The starting design, a 65-residue minibinder, sat against a patch of helices and loops on an SIS domain-containing protein from a Gammaproteobacteria bacterium. All structures and outcomes described here came from computation, and none was measured in an experiment.

Target sequence: MDLEYRATELFAAHVEAVTAAAALAPRLAQAAHRLTDTFLQGGKVLCAGGREGLGLARQFARQMLHCHERERLGLPALVLDPCVPAAGGDPAQHMIQQLAALGRAGDLLLLVEPSAEELARLRPLPAAARQREIPVLLLCDAAAETDPPGERDLLLPVPGDSPARVLEVQQLALHVLCDLIDTQLLGSH

Starting design: SRFEELVRERLSQTILTEEEVEEAMAIEGLLEEAKDYAEENGKNEESALNYAVQYMHMPYYQSRR

A model of the two together, with the target as the first chain:
């Protein structure tokens, strides 16, 4: 096996996924508008992810609090912690308990997860958010089967030939959202 | 003033409509508060302007609730 060629193939797969993801631009603009409205109405963003998406959720929350691209006052974001203290605990239920205690009408749940299988395990979380009138912004694999979105929900189905490629594009999408939020709050350069 | 011109220009590029920008700029004392806030927090001219523009959103948004 030629490792140099294999590495080239992985970059090519990434480029293909990124190129296809440009079609998400209208949805990204809509999502950024929804996120900005949430902040301006005094709401906060609850950021969540499963096994593969948690890191992205943490990074997005940090970028709302401490955006490095354009200096500004921090925006309210919290990460829902999937880590249960007891053996046999259910991460989704633990996050639902946090959502119930901390979430309010006017907030928004941002759920990012590149693995369709892991997203299926998290299905109760966005359902709980909808029951509490907290809209869901879901970044998922374009191939994932998801429940029908609620009236105020937004889906960002991200293309990619594997969870790793989807995760890479999801990071780009989140950076785009940060830029668009800053543009809406601060104006263009 | 130069500060007022810069704030108005930037607000016109935000989520606010032209009418909303006019309303925000007309709120008594708000621009002066935004300037004070910017002077307390900004590290340079650009960041100070960012803080002022962000500050201008809050009272206007609250008046719409």
């Amino acid at each position: 096996m030629d490792l140099e060629y294999r590495a080239t193939e992985l970059f090519a797969a990434h480029v293909e996924a990124v190129t296809a993801a440009a079609a998400l631009a209208p949805r990204l603009a809509q999502a950024a508008h929804r996120l900005t409205d949430t902040f301006l109405q005094g709401g906060k963003v609850l950021c969540a992810g499963g096994r593969e998406g948690l890191g992205l959720a943490r990074q997005f929350a940090r970028q709302m609090l401490h955006c490095h691209e354009r200096e500004r006052l921090g925006l309210p974001a919290l990460v829902l912690d999937p880590c249960v203290p007891a053996a046999g605990g259910d991460p989704a239920q633990h996050m639902i308990q946090q959502l119930a205690a901390l979430g309010r009408a006017g907030d928004l749940l941002l759920l990012v997860e590149p693995s369709a299988e892991e997203l299926a395990r998290l299905r109760p979380l966005p359902a709980a958010a909808r029951q509490r009138e907290i809209p869901v912004l879901l970044l998922c694999d374009a191939a994932a089967e998801t429940d029908p979105p609620g009236e105020r929900d937004l889906l960002l189905p991200v293309p990619g030939d594997s969870p790793a490629r989807v995760l890479e594009v999801q990071q780009l999408a989140l950076h785009v959202l940060c830029d668009l939020i800053d543009t809406q709050l601060l104006g263009s350069h | 003033s130069r500060f007022e011109e810069l704030v108005r220009e930037r607000l016109s590029q935000t989520i606010l409509t032209e009418e909303e920008v006019e309303e925000a700029m007309a709120i008594e004392g708000l621009l002066e508060e935004a300037k004070d806030y910017a002077e307390e927090n900004g590290k340079n001219e650009e960041s100070a302007l960012n803080y002022a523009v962000q500050y201008m959103h809050m009272p206007y948004y609250q008046s719409r609730r």

The binder used two main surfaces. At the end of its first helix and in the following loop, Arg10, Gln13, Thr14 and Ile15 lay along the target's C-terminal stretch, Gln184 to Ser188, with Ile15 also reaching the target's His33 and Thr36. On the other surface, the binder's loop residue Lys43 and its fourth-helix residues Ser47, Asn50, Tyr51 and Gln54 met the target's Glu71–Leu73 loop. Further along that helix, Val53, His57 and Tyr61 covered the target's Leu186, Leu185 and Leu40.

Each candidate carried two binder mutations and was compared with the parent sequence, meaning the best design up to that point.

Asn50→Arg with Tyr61→Ser likely made the binder far looser than the parent sequence. No reliable pose emerged, so only the old contacts could be read. Asn50 had hydrogen-bonded to the backbone of the target's Glu71 and rested on Leu186, while Tyr61 had covered the target's Leu40 and Gln41. Arginine may have been too long for the first site, and serine offered little surface for the second.

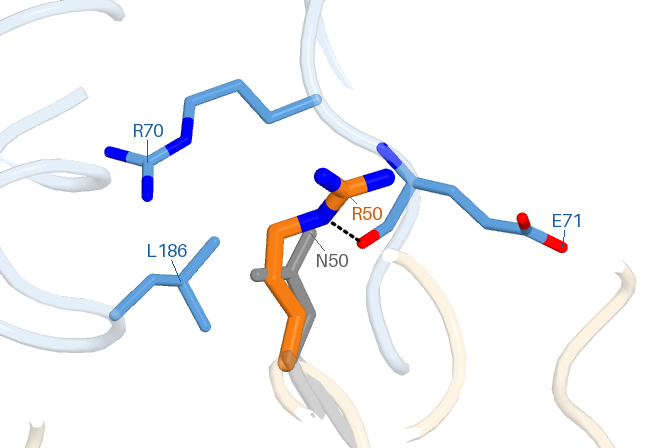
Asn50→Arg near the target's Arg70, Glu71 and Leu186, with the old side chain in gray, the new one in orange and target residues in blue. Throughout, dashed lines are the polar contacts of just the one model drawn; the text follows the consensus of the predictions, so the two can differ.

Val53→Tyr with Tyr61→Phe was expected to weaken the complex greatly, and the binder could not be placed with confidence. Val53 had sat against the target's Leu186, where a large ring might not fit. Phenylalanine at 61 removed only a hydroxyl, so position 53 was the more natural suspect, although this pair could not establish that.

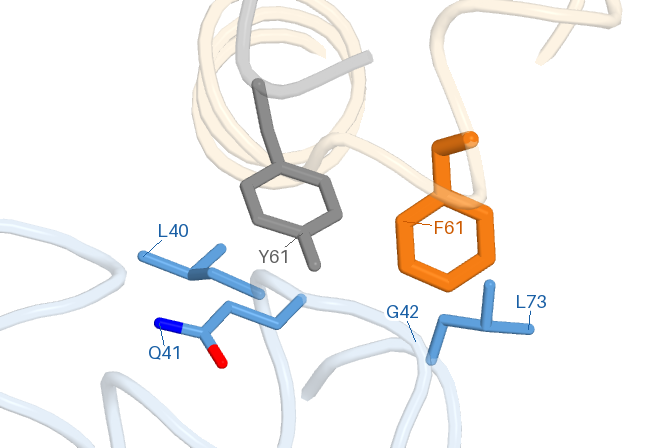
Tyr61→Phe, laid onto the earlier design's pose, near the target's Leu40, Gln41 and Leu73.

For Ile15→Arg with His57→Ile, the model indicated improved binding. Arg15 kept isoleucine's backbone hydrogen bond to the target's Gln184 and its contact with Thr36. It added a salt bridge to Asp37, hydrogen bonds to Gln184 and the His33 backbone, and packing against Leu40 and Gln184. Arginine plausibly suited this mixed surface by pairing a greasy stem with a charged tip. Ile57 gave up histidine's hydrogen bond to the target's Leu185 backbone but still covered Leu40 and Leu185. The gain could not be divided between the mutations, and both entered the parent sequence.

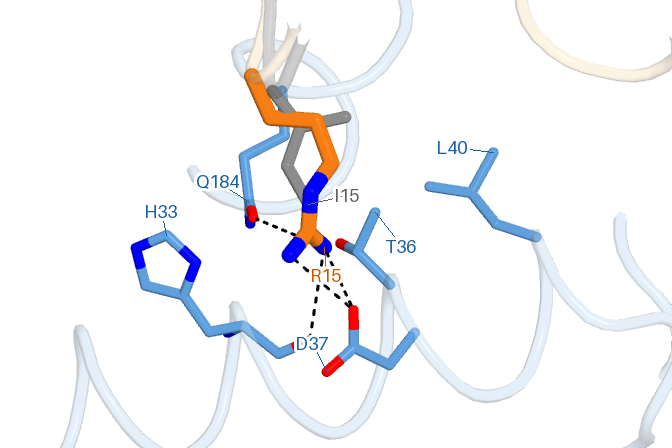
Ile15→Arg among the target's His33, Thr36, Asp37, Leu40 and Gln184.

Arg15→Gln with Asn50→Val likely gave a much looser binder, with no dependable pose. Glutamine could not form a salt bridge with the target's Asp37, and valine's side chain could not hydrogen-bond to the target's Glu71 backbone. Either loss may have mattered.

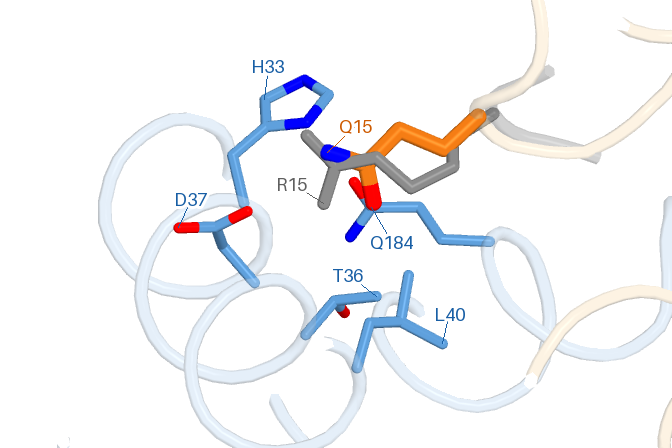
Arg15→Gln beside the target's His33, Asp37 and Gln184.

Arg15→Glu with Gln54→Lys was expected to weaken the complex severely, and its placement was uncertain. Glutamate probably brought a repelling charge near the target's Asp37. Gln54 had lain against the target's Arg72 and Leu73 and hydrogen-bonded to the Leu73 backbone, an arrangement that a longer, positive lysine might not reproduce.

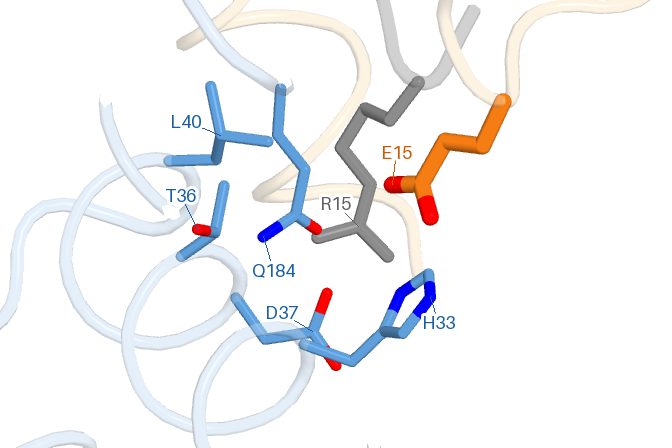
Arg15→Glu, laid onto the earlier design's pose, near the target's His33, Asp37 and Gln184.

For Gln13→Leu with Asn50→Gln, the model pointed to strongly impaired binding and settled on no pose. Gln13 had rested on the target's Gly187, a backbone-rich spot with little to offer leucine. Glutamine at 50 preserved the amide but lengthened its reach, which may have spoiled the hydrogen bond to the target's Glu71 backbone.

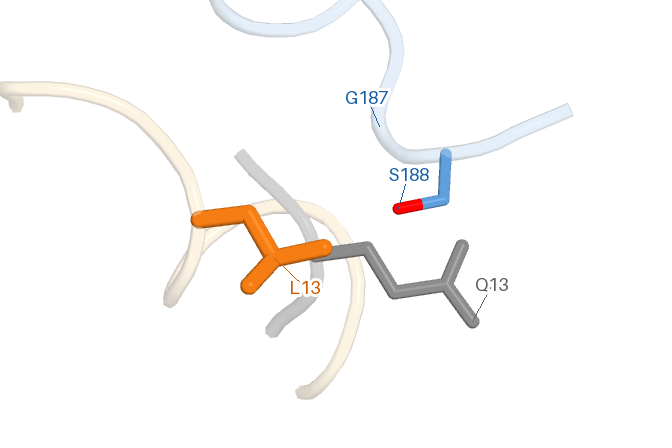
Gln13→Leu beside the target's Gly187 and Ser188.

Arg10→Ile with Gln54→Ile likely loosened binding a great deal, leaving no trustworthy pose. Arg10 had hydrogen-bonded to the target's Leu186 backbone, and Gln54 to its Leu73 backbone. An isoleucine side chain could do neither. Any relief from removing the binder's positive charge near the target's Arg70 was apparently insufficient.

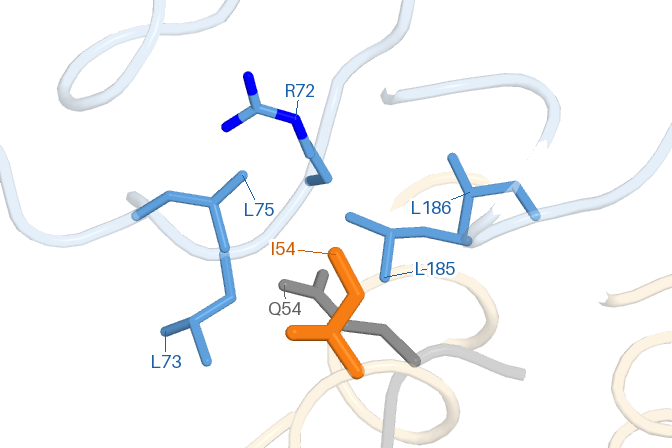
Gln54→Ile near the target's Arg72, Leu73 and Leu186.

Ser47→Gln with Tyr51→Gln was expected to weaken the complex. Gln47 still touched and hydrogen-bonded to the target's Glu71, as serine had. Gln51 reached only Leu73, whereas tyrosine had spanned the target's Glu71, Arg72 and Leu73 and hydrogen-bonded to Glu71. The binder's Lys43 also lost its packing and salt bridge with Glu71. Thinner coverage of this loop was a plausible cause.

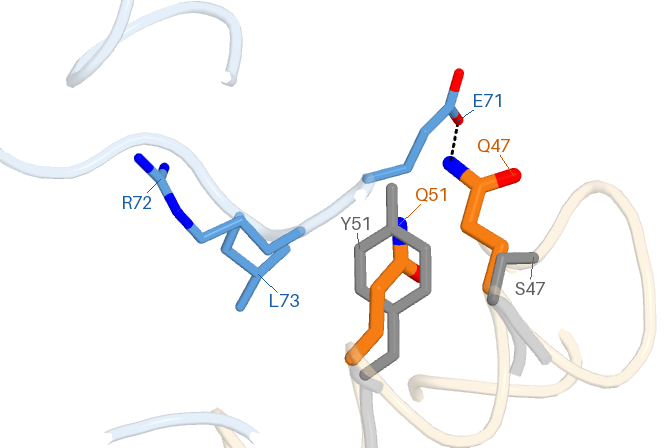
Tyr51→Gln and Ser47→Gln against the target's Glu71, Arg72 and Leu73.

For Arg15→Glu with Val53→Leu, the prediction was badly impaired binding, without a credible pose. Glutamate again put a negative charge where arginine had paired with the target's Asp37. Leucine may also have crowded the target's Leu186, but its effect could not be separated from the charge reversal.

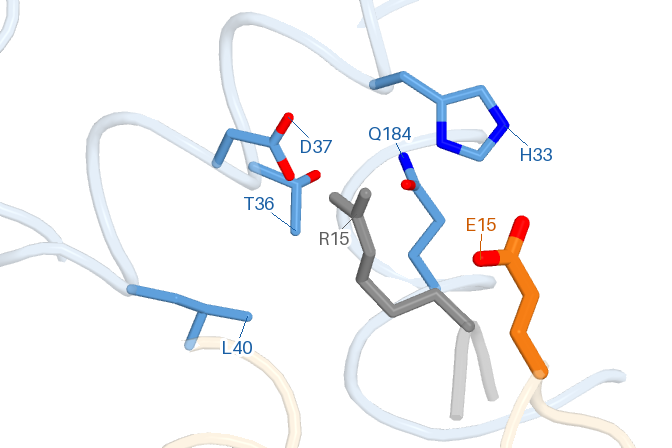
Arg15→Glu near the target's Thr36, Asp37 and Leu40.

Arg15→Met with Tyr61→Val likely made the binder looser. Met15 retained packing on the target's Leu40 and Gln184, along with the backbone hydrogen bond to Gln184. It lost the Asp37 salt bridge, the other hydrogen bonds and the Thr36 contact, suggesting that it replaced arginine's stem but not its tip. Val61 still touched the target's Leu40, though with a smaller side chain.

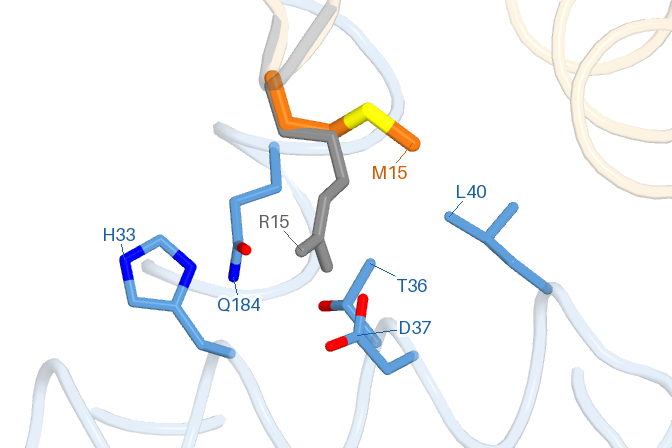
Arg15→Met among the target's Thr36, Asp37, Leu40 and Gln184.

Gln13→Arg with Ser47→Val was expected to strengthen the complex. Arg13 stayed on the target's Gly187 and added hydrogen bonds to the Ser188 backbone, including one through its own backbone, while the binder's Arg10 gained packing on Leu186. Val47 kept contact with the target's Glu71 but lost serine's hydrogen bond, and the binder's Tyr51 let go of Glu71 too. A firmer hold on the target's tail may have outweighed those losses. Both mutations were carried into the parent sequence.

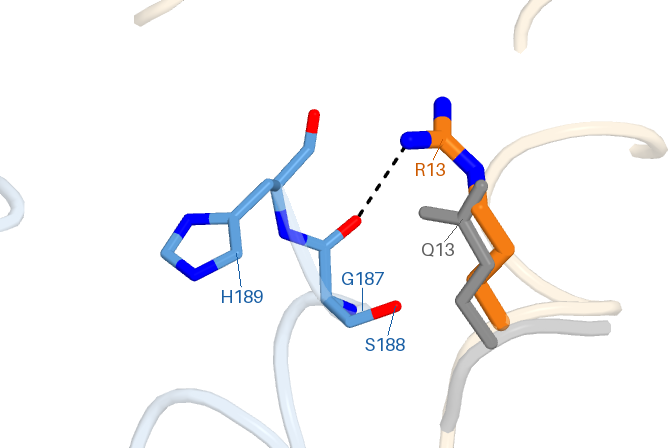
Gln13→Arg along the target's Gly187, Ser188 and His189.

For Arg15→Gln with Lys43→Leu, the model indicated heavily impaired binding. Gln15 hydrogen-bonded to the target's Asp37 and kept the backbone link to Gln184, but lost arginine's packing across His33, Thr36, Leu40 and Gln184. Leu43 hardly reached the target's Glu71, which lysine had both lain against and paired with. Removing the salt bridges at both sites probably contributed to the drop.

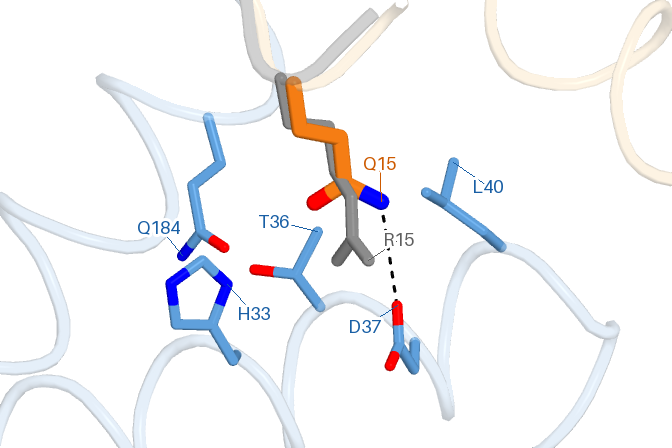
Arg15→Gln facing the target's His33, Thr36, Asp37 and Gln184.

Thr14→Gln with Tyr37→Leu likely produced a far looser binder. Gln14 traded threonine's packing on the target's Leu186 for a hydrogen bond to the Leu185 backbone. Leu37, in the third helix, settled against the target's Leu73, which tyrosine had only grazed, and the binder's Glu46 gained a salt bridge to Arg70. However, the binder's Arg13 lost its backbone-to-backbone bond with Ser188, and Arg15 came away from Thr36 and Leu40. Disturbance of this binder loop seemed to outweigh the new contacts.

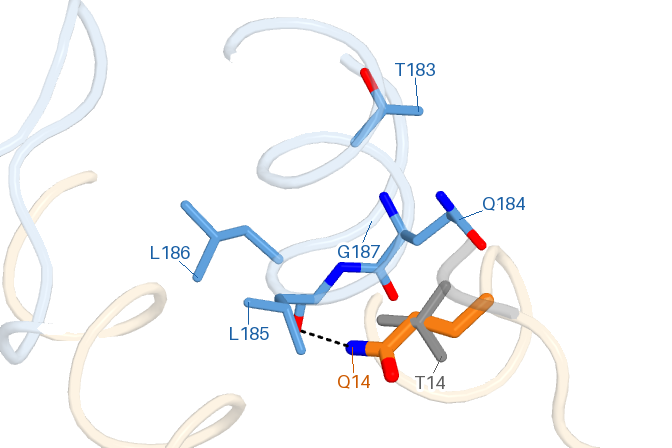
Thr14→Gln beside the target's Leu185, Leu186 and Gly187.

Arg10→Gly with Lys43→Pro was expected to weaken the complex drastically, and no convincing pose was found. Glycine removed a side chain that had lain on the target's Leu186 and Gly187, and it could also have destabilized the first helix. Proline removed the charge that paired with the target's Glu71 and may have distorted the binder's loop.

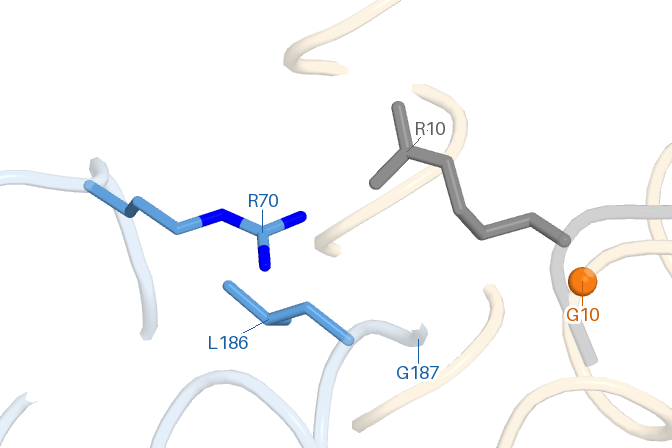
Arg10→Gly near the target's Arg70, Leu186 and Gly187.

For Lys43→His with Tyr51→Gln, the model gave sharply impaired binding and no secure placement. Histidine, shorter and mostly uncharged, was probably a poor substitute for lysine at the target's Glu71. Glutamine lacked the ring that had covered the target's Arg72 and Leu73, so both mutations bore on the same loop.

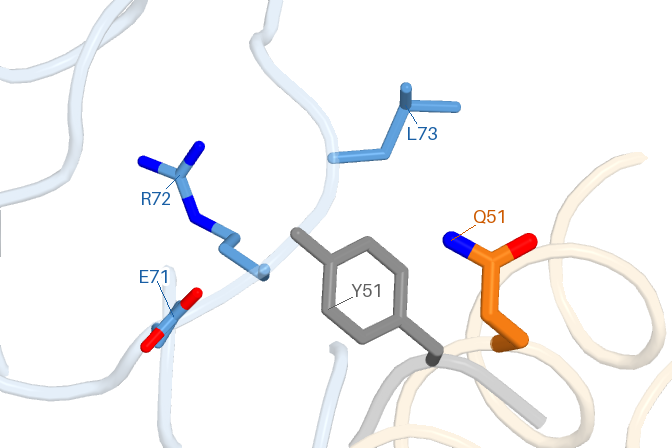
Tyr51→Gln, laid onto the earlier design's pose, near the target's Glu71, Arg72 and Leu73.

Phe3→Trp with Pro59→Glu likely made the binder tighter. Neither position touched the target consistently, before or after, so contacts did not explain the gain. Replacing proline may have steadied the fourth helix, or tryptophan may have improved packing within the binder. Both mutations joined the parent sequence.

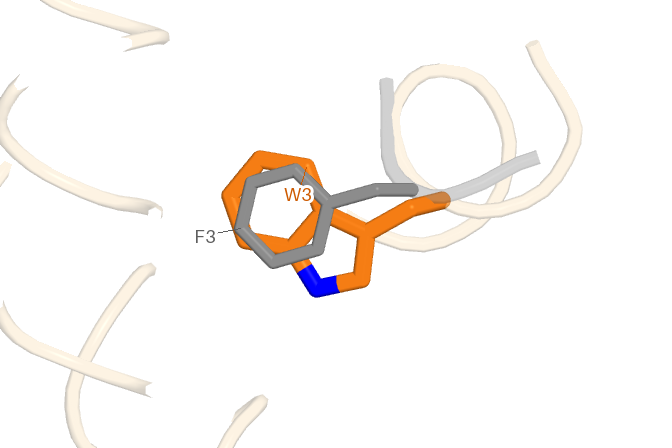
Phe3→Trp, with no target residue close enough to be drawn.

Gln54→Ala with Tyr61→Leu was expected to weaken the complex. Ala54 still touched the target's Leu73 but lost the hydrogen bond to its backbone and the contact with Arg72. Leu61 stayed on the target's Leu40. The binder's Tyr51 picked up a hydrogen bond to the Arg72 backbone, which apparently did not compensate for the smaller side chains.

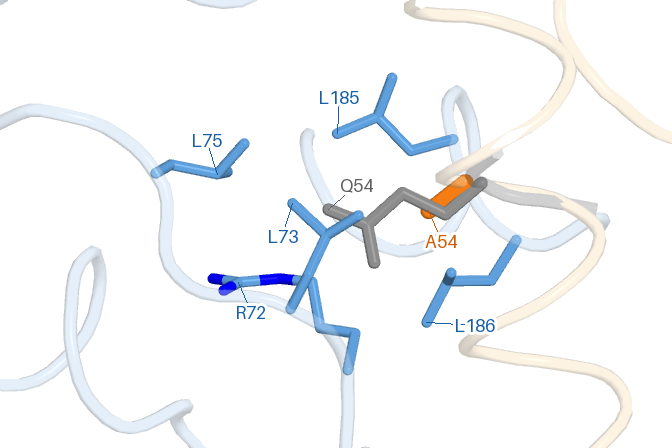
Gln54→Ala near the target's Arg72, Leu73 and Leu75.

For Met58→Gln with Tyr61→Phe, predicted binding was essentially unaltered. Met58 had rested on the target's Leu40, whereas Gln58 only brushed Leu40, Leu73 and Leu75. Phe61 preserved tyrosine's contact with Leu40, suggesting that the hydroxyl was dispensable. That also strengthened the suspicion that Val53→Tyr had driven the earlier large drop, although the parent sequence had changed since. Neither mutation was kept.

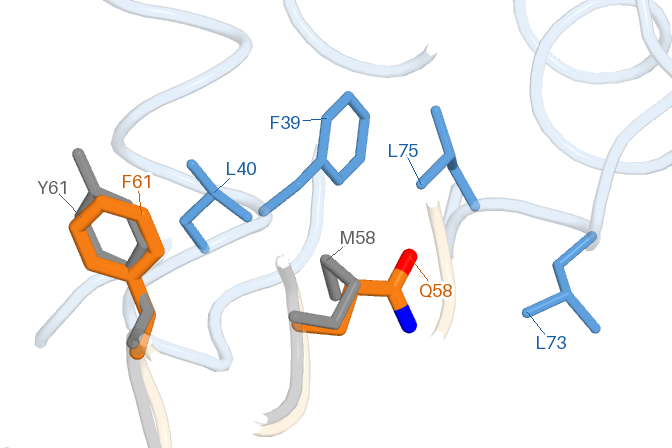
Met58→Gln and Tyr61→Phe near the target's Leu40, Leu73 and Leu75.

The best design overall combined Phe3→Trp, Gln13→Arg, Ile15→Arg, Ser47→Val, His57→Ile and Pro59→Glu. It was predicted to bind far better than the starting design, with a confidently modelled interface.

Final design: SRWEELVRERLSRTRLTEEEVEEAMAIEGLLEEAKDYAEENGKNEEVALNYAVQYMIMEYYQSRR

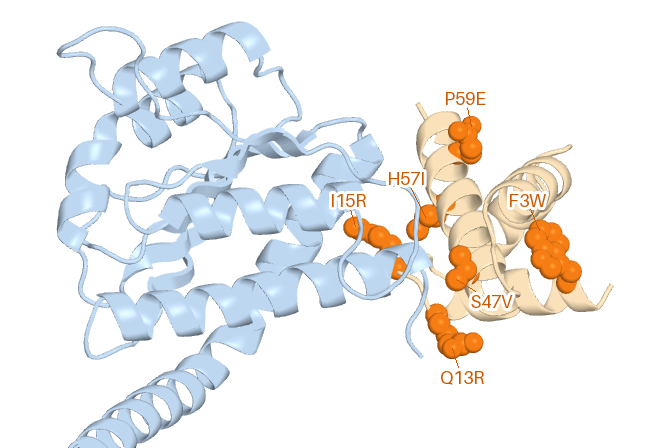
The whole final complex, with the target in pale blue, the binder in pale orange and side chains that differ from the start as orange spheres.

The predictions favored a binder that paired charges with the target's acidic residues, hydrogen-bonded to its exposed backbone and covered its leucines, though paired mutations left each position's share uncertain. The clearest preference was for arginine at binder position 15, reaching the target's Asp37 while lying across His33, Thr36, Leu40 and Gln184. Lysine at 43 supplied a matching charge for the target's Glu71. The binder's Arg10, Arg13 and compact Thr14 held the target's Leu186–Ser188 tail.

Along the fourth helix, the favored arrangement put Val47 against the target's Glu71, the amides of Asn50 and Gln54 on the Glu71 and Leu73 backbones, and the Tyr51 ring over Arg72 and Leu73. The target's Leu186, Leu185 and Leu40 suited a small nonpolar residue at 53, isoleucine at 57 and an aromatic ring at 61, respectively. Away from the interface, the models also preferred Trp3 together with Glu59.

The predictions argued against an acidic or neutral replacement for Arg15, removing the charge at 43, stripping the side chain or its polarity at 10, altering the amides at 50 and 54, enlarging 14 or 53, and giving up the rings at 51 and 61.